# Designing a minibinder against pyridoxine 5'-phosphate synthase

The target is pyridoxine 5'-phosphate synthase from the FCB group.

Target sequence: MIKLNICVDQVAAIRNIADRGEPDPMAAIILAQIGGATAITISWASDTPFYQPQEYALIRQLIHTHMNVIISPADDVLQSILTIRPDMITLVPDGYGHTGMENEWLNTDWPEKDASGRSLDQTIRALQQQNILVNVLIRPSAADVRVCAQLKTDYVHIDASVYTTAGDADQERQTLNDLASTAKVAARMNLGVSMGRGIDYQTAPDITGIWEVEEMVVGYAVTAKAMAIGYEQAVRDLVDVIRHAPKGYE

Starting binder sequence: MSEDEIIIDQFFDLLEEAPDSELKALLEIGMKFAREKGNKKLFQAFRFLYNAPVREFKVFLSYIRERL

All structures and binding outcomes described here are computed predictions, not measurements.

## Trial 1: V59R/Y63F

In the binder's fourth helix, Val59 grazes target Met227, while Tyr63 rests against target Ile14 and Met227. The V59R/Y63F variant's predicted binding falls far below that of the parent sequence, the best design so far, and it is dropped. No reliable pose emerges. A long, charged arginine may suit this nonpolar patch poorly, but the trial cannot separate the two changes.

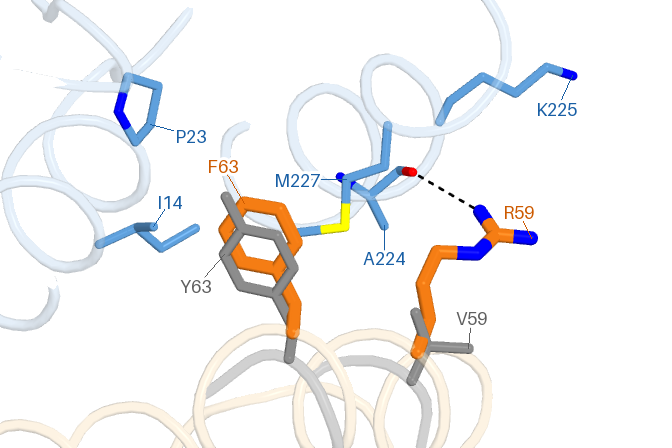
V59R/Y63F near target Ile14 and Met227, with old side chains in gray, new ones in orange and target residues in blue. Throughout, dashed lines are the polar contacts of just the one model drawn; the description keeps to bonds found in a majority of the models.

## Trial 2: A45D/A52L

Binder Ala45, in the third helix, touches target Ile17, and Ala52, in the following loop, touches target Tyr220. The predicted verdict on A45D/A52L is strongly detrimental, so the parent sequence stays. The complex has no dependable placement. Aspartate could put a charge against a hydrocarbon surface, and leucine could crowd the tyrosine ring.

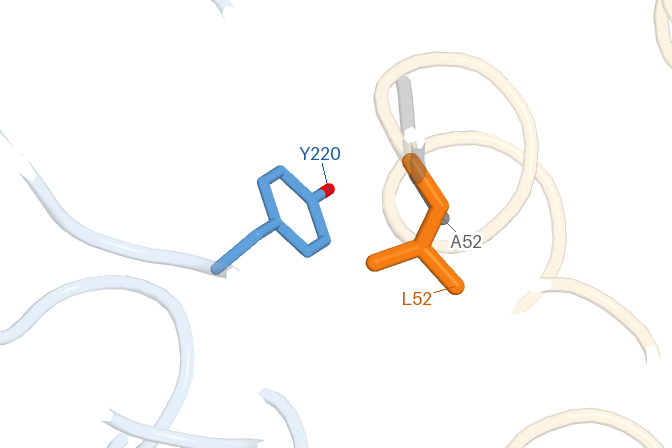
A52L beside target Tyr220, with the variant laid onto the parent sequence's pose.

## Trial 3: K41V/R47W

In the third helix, binder Lys41 forms a salt bridge with target Asp19. Binder Arg47 hydrogen-bonds to the backbone of target Thr48 and lies against Thr48, Phe50 and Gly97. K41V/R47W is predicted to make the design bind much worse and is discarded. Its pose is uncertain, perhaps because valine cannot pair with an acid and rigid tryptophan cannot follow arginine's flexible path.

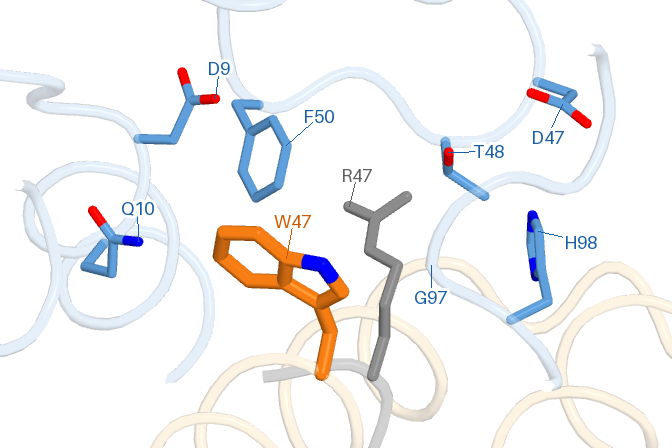
R47W among target Asp47, Thr48, Phe50, Gly97 and His98.

## Trial 4: K41Q/I64M

Binder Lys41 pairs with target Asp19, and Ile64, in the fourth helix, meets target Ile17. The K41Q/I64M variant greatly underperforms the parent sequence in predicted binding and is set aside.

Gln41 leaves Asp19 to pack against Ile17 and hydrogen-bond to its backbone, while Met64 still touches Ile17. Binder Gln44 loses its hydrogen bond to target Asn16 and its packing on Thr48, and binder Leu68 loses Ile17. These combined losses may outweigh the new bond.

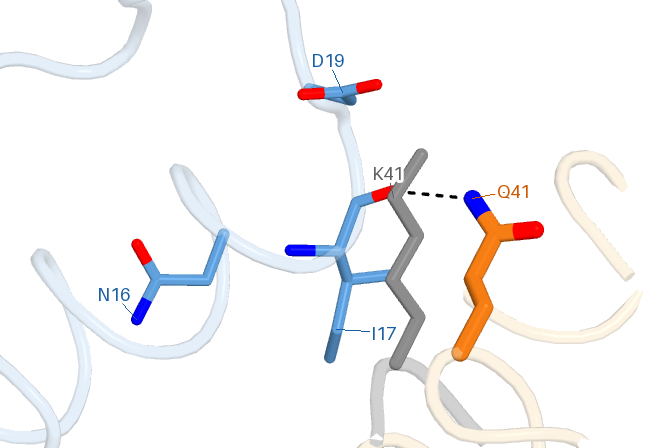
K41Q near target Asn16, Ile17 and Asp19.

## Trial 5: N51D/L68A

Binder Asn51, ending the third helix, hydrogen-bonds to the backbone of target Gly97 and touches Tyr220. The binder's terminal Leu68 rests on target Ile17. N51D/L68A is judged detrimental to predicted binding and is not kept.

Asp51 retains Tyr220 and gains a salt bridge with target Arg197, but loses the Gly97 bond. Ala68 hardly reaches Ile17, and binder Gln44 lets go of target Asn16. The new charge pair apparently fails to repay the lost hydrogen bonding and nonpolar cover.

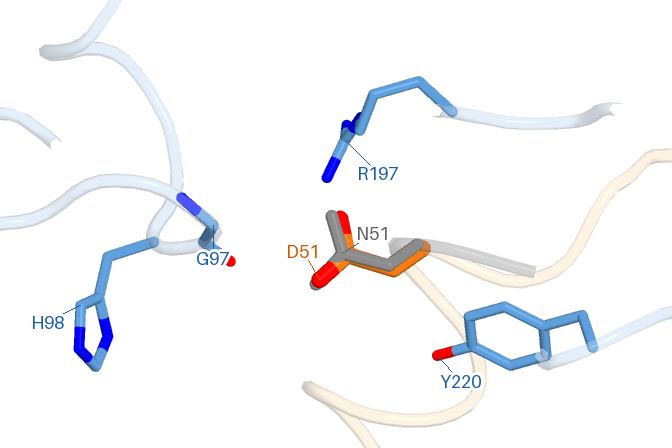
N51D near target Gly97, Arg197 and Tyr220.

## Trial 6: K40E/Y63F

Binder Lys40, in the third helix, only brushes target Thr48, while Tyr63 contacts target Ile14 and Met227. With K40E/Y63F, the design is expected to bind about as before, and the parent sequence is retained.

Glu40 remains peripheral, and Phe63 keeps the same partners, so the tyrosine hydroxyl seems dispensable. This makes V59R the likelier source of trouble in trial 1.

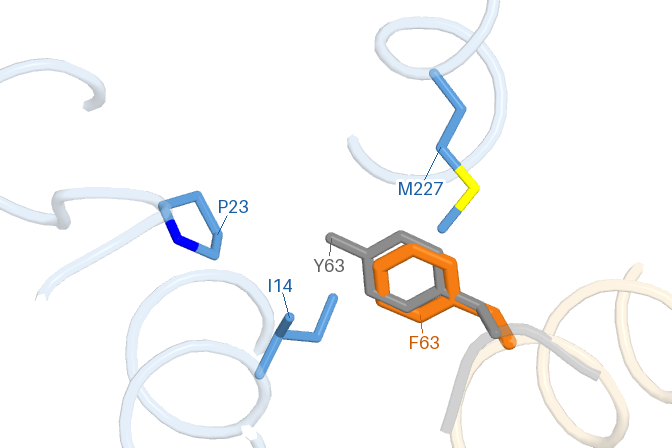
Y63F beside target Ile14, Pro23 and Met227.

## Trial 7: R35M/Y50H/I64W

Binder Arg35, in the second helix, forms a salt bridge with target Asp47. Binder Tyr50, in the third, touches target Thr99, and binder Ile64 touches target Ile17. Modelled binding of R35M/Y50H/I64W falls short of the parent sequence, which stays.

Met35 has no lasting target contact, and His50 only grazes target Glu102. Trp64 reaches both Ile14 and Ile17, but the pose shifts, and binder Phe43 loses target Thr48. The larger ring may displace the binder just as other anchors are removed.

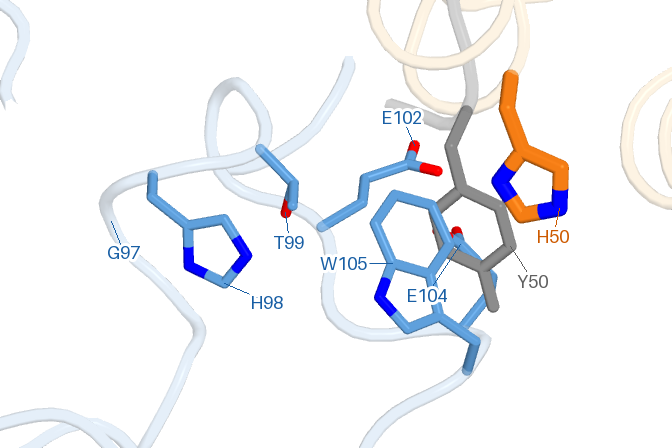
Y50H near target His98, Thr99 and Glu102.

## Trial 8: F43L/A52H/E56A

Binder Phe43, in the third helix, lies on target Thr48, and binder Ala52 on target Tyr220. Binder Glu56, in the fourth helix, touches target Ala224 and sits near the like-charged Asp200. F43L/A52H/E56A proves highly unfavorable in the prediction and is dropped.

No credible pose remains, so any benefit of removing the charge repulsion is hidden. As in trial 2, a larger residue at position 52 is a suspect.

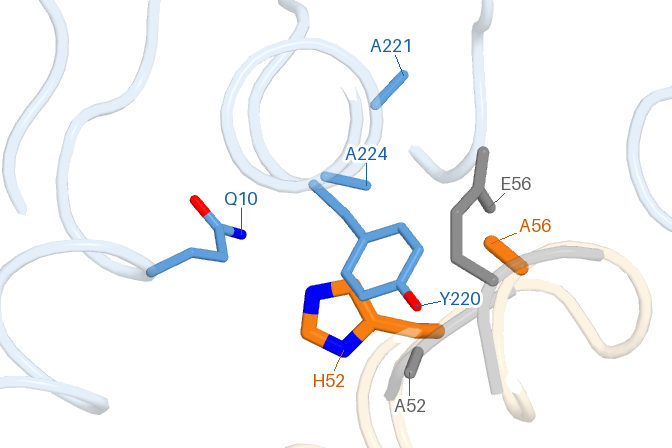
A52H/E56A near target Tyr220, Ala221 and Ala224.

## Trial 9: A45Y/L68I

Binder Ala45 and Leu68 both contact target Ile17. A45Y/L68I is predicted to weaken binding greatly and is not carried forward. The binder finds no convincing placement. Leucine to isoleucine is the milder change, so the likelier problem is a tyrosine ring in space that suits a methyl group.

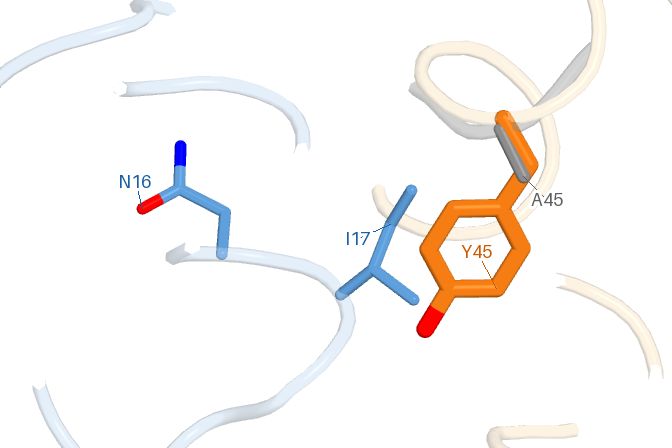
A45Y beside target Asn16 and Ile17.

## Trial 10: N51S/F60W/L68M

Binder Asn51 bonds to target Gly97, and binder Leu68 covers target Ile17. Binder Phe60, in the fourth helix, nestles among target Tyr220, Thr223, Ala224 and Met227. The N51S/F60W/L68M variant trails the parent sequence badly in predicted binding and is discarded.

Its pose is unresolved. Serine may be too short to reach Gly97, and tryptophan may overfill the site that holds phenylalanine.

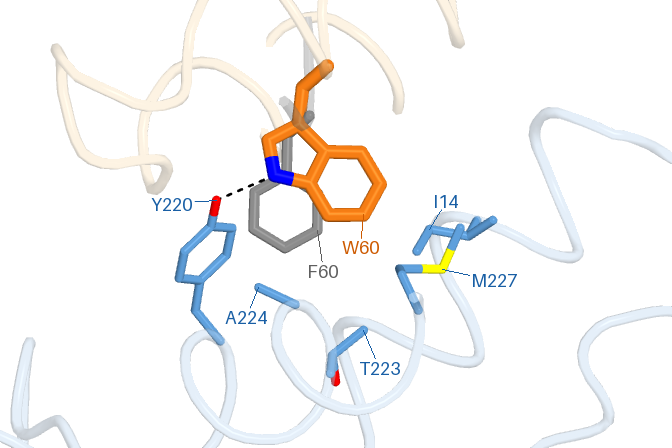
F60W among target Tyr220, Thr223, Ala224 and Met227.

## Trial 11: R55P/F60W

Binder Arg55, early in the fourth helix, forms a salt bridge with target Asp200 and a hydrogen bond with Gln202. Binder Phe60 sits against the target helix bearing Tyr220 and Met227. The computed verdict on R55P/F60W is severely detrimental, leaving the parent sequence in place.

Again there is no trustworthy pose. Proline cannot make arginine's polar contacts and constrains the backbone. F60W is shared with trial 10, which raises suspicion without isolating it.

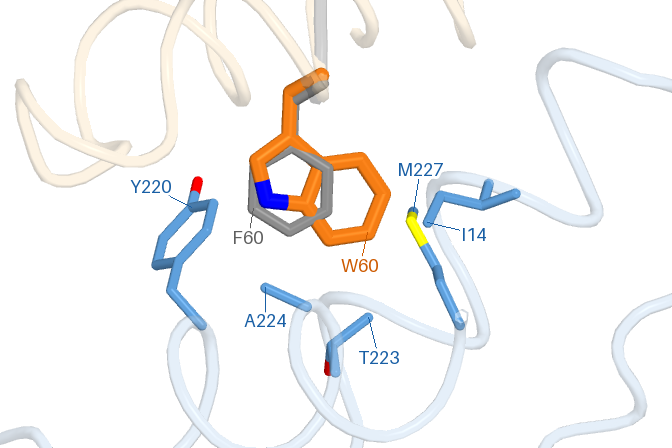
F60W near target Tyr220, Thr223, Ala224 and Met227, with the variant laid onto the parent sequence's pose.

## Trial 12: K41R/K58R

Binder Lys41 packs and pairs with target Asp19, whereas Lys58, in the fourth helix, has no persistent target contact. K41R/K58R is predicted to make the design bind better, and the variant becomes the parent sequence.

Arg41 gives up the salt bridge but still packs on Asp19, and it hydrogen-bonds to the backbone of target Ile17. Gln41 made such a bond in trial 4 without holding Asp19, so reaching both may matter. Arg58 stays off the target, although an indirect contribution cannot be excluded.

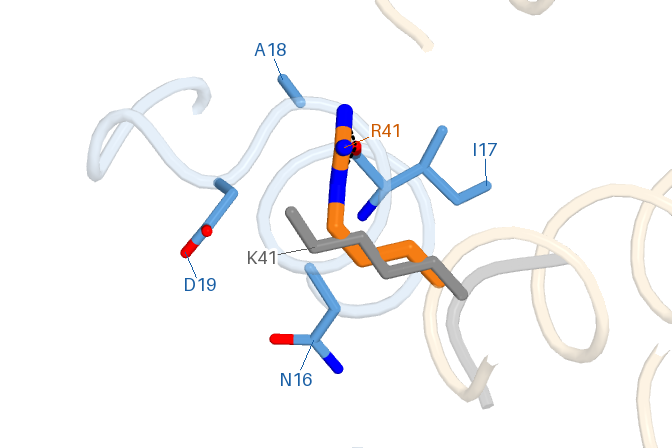
K41R near target Ile17, Ala18 and Asp19.

## Trial 13: F48L/A52V

Binder Phe48, in the third helix, sits among target Gln10, Ala13, Ile14 and Tyr220, with a backbone hydrogen bond to Tyr220. Binder Ala52 touches the same tyrosine. The F48L/A52V variant underperforms the parent sequence in modelled binding and is dropped.

Val52 keeps Tyr220, but Leu48 packs only on Ala13 and Ile17 and loses the hydrogen bond. The salt bridge from binder Arg35 to target Asp47 also disappears, as does binder Arg41's contact with target Asp19. Branched valine may nudge the binder out of its seat.

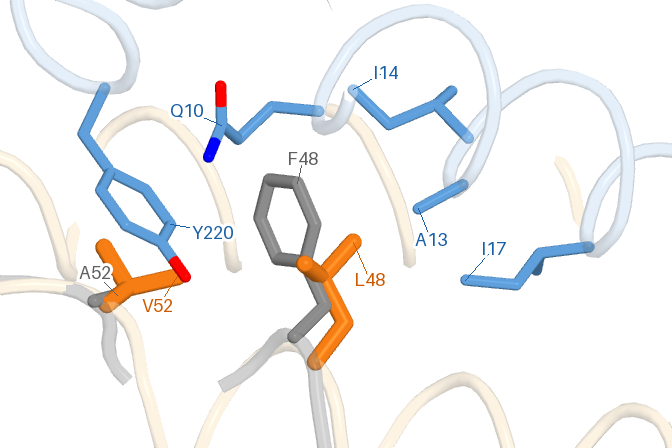
F48L/A52V near target Ala13, Ile17 and Tyr220.

## Trial 14: F48L/R55E

Binder Phe48 spans target Gln10, Ala13, Ile14 and Tyr220, while binder Arg55 engages target Asp200 and Gln202. F48L/R55E is predicted to be of little consequence for binding, and the parent sequence is kept.

This time Leu48 retains Gln10, Tyr220 and the backbone hydrogen bond, and binder Phe60 gains target Ile14. That points toward A52V as the problem in trial 13. Glu55 trades the salt bridge for a like-charge approach to Asp200, and the contacts do not explain why this is tolerated.

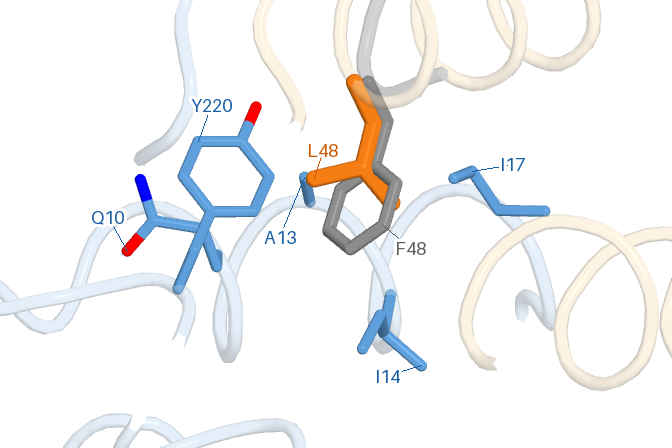
F48L near target Gln10, Ala13, Ile14 and Tyr220.

## Trial 15: K40R/R47K/F48M

Binder Lys40 skims target Thr48. Binder Arg47 bonds to that residue's backbone and now lies against target Phe50 and His98, while binder Phe48 occupies the site beside target Tyr220. K40R/R47K/F48M is expected to make the design bind far worse and is discarded.

No firm pose is found. Positions 40 and 48 have each tolerated a change, so suspicion falls on Lys47, which keeps arginine's charge but lacks its flat guanidinium group.

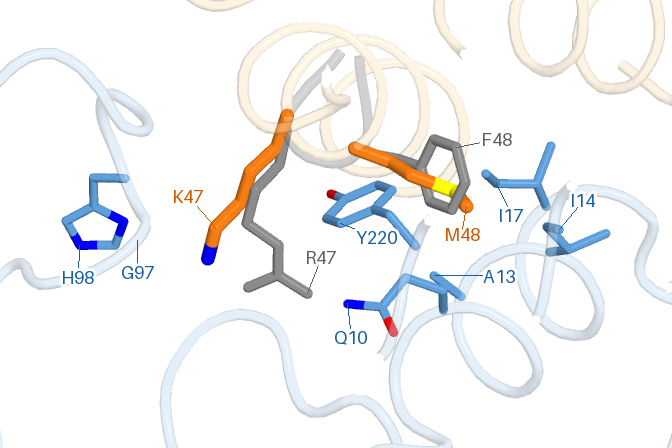
R47K/F48M near target Gln10, Ile14, Gly97, His98 and Tyr220.

## Trial 16: Q44T/Y63F/R67I

Binder Gln44, in the third helix, hydrogen-bonds to target Asn16 and the backbone of Pro49, and packs on Asn16 and Thr48. In the binder's fourth helix, Tyr63 contacts target Ile14 and Met227, and Arg67 touches target Ala18. The Q44T/Y63F/R67I variant outperforms the parent sequence in predicted binding and replaces it.

Thr44 exchanges those contacts for packing on target Ala13 and Ile17. Ile67 covers Ile17 as well as Ala18, and Phe63 keeps its partners. Binder Tyr50 gains a hydrogen bond to the backbone of target Gly100. Fuller nonpolar cover around Ile17 plausibly explains the gain, though no change is tested alone.

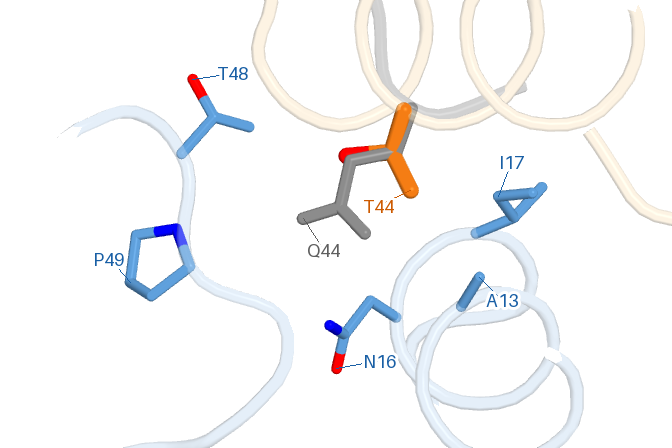
Q44T near target Ala13, Asn16, Ile17 and Thr48.

## The final design

The best design overall carries K41R/Q44T/K58R/Y63F/R67I. It is predicted to bind far better than the starting design, with a confidently modelled interface.

Final binder sequence: MSEDEIIIDQFFDLLEEAPDSELKALLEIGMKFAREKGNKRLFTAFRFLYNAPVREFRVFLSFIREIL

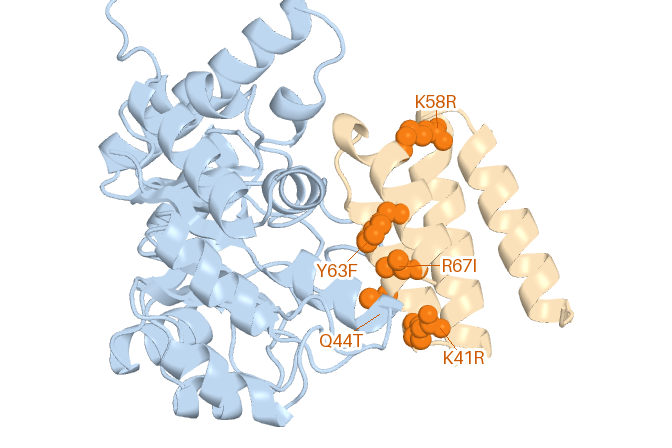
The final complex, with the target in pale blue, the binder in pale orange and side chains that differ from the start as orange spheres.

## What this target wants from a binder

The predictions favor close, largely nonpolar packing on the target helix bearing Ala13, Ile14, Ile17 and Ala18. The binder supplies this with small Thr44 and Ala45, aromatic Phe48 and Phe63, and aliphatic Ile64, Ile67 and Leu68. Around target Tyr220, the favored binder residues are Phe48, compact Ala52, Pro53 and Phe60, although leucine can be tolerated at position 48.

Polar contacts are favored along the target's loops, often with the backbone. Binder Arg41 bonds to target Ile17 while resting on Asp19, binder Arg47 bonds to target Thr48, and binder Tyr50 and Asn51 hold the target loop from Gly97 to Gly100. Binder Arg35 pairs with target Asp47. Salt bridges alone are a poor guide, since a design that gains one fares worse and a design that gives one up fares better.

The predictions disfavor extra bulk at binder positions 45, 52 and 60, charge at 45 or 59, proline at 55, and replacing Arg47 or Asn51. Each caution comes from changes made in combination, so each is an inference about what this surface accepts.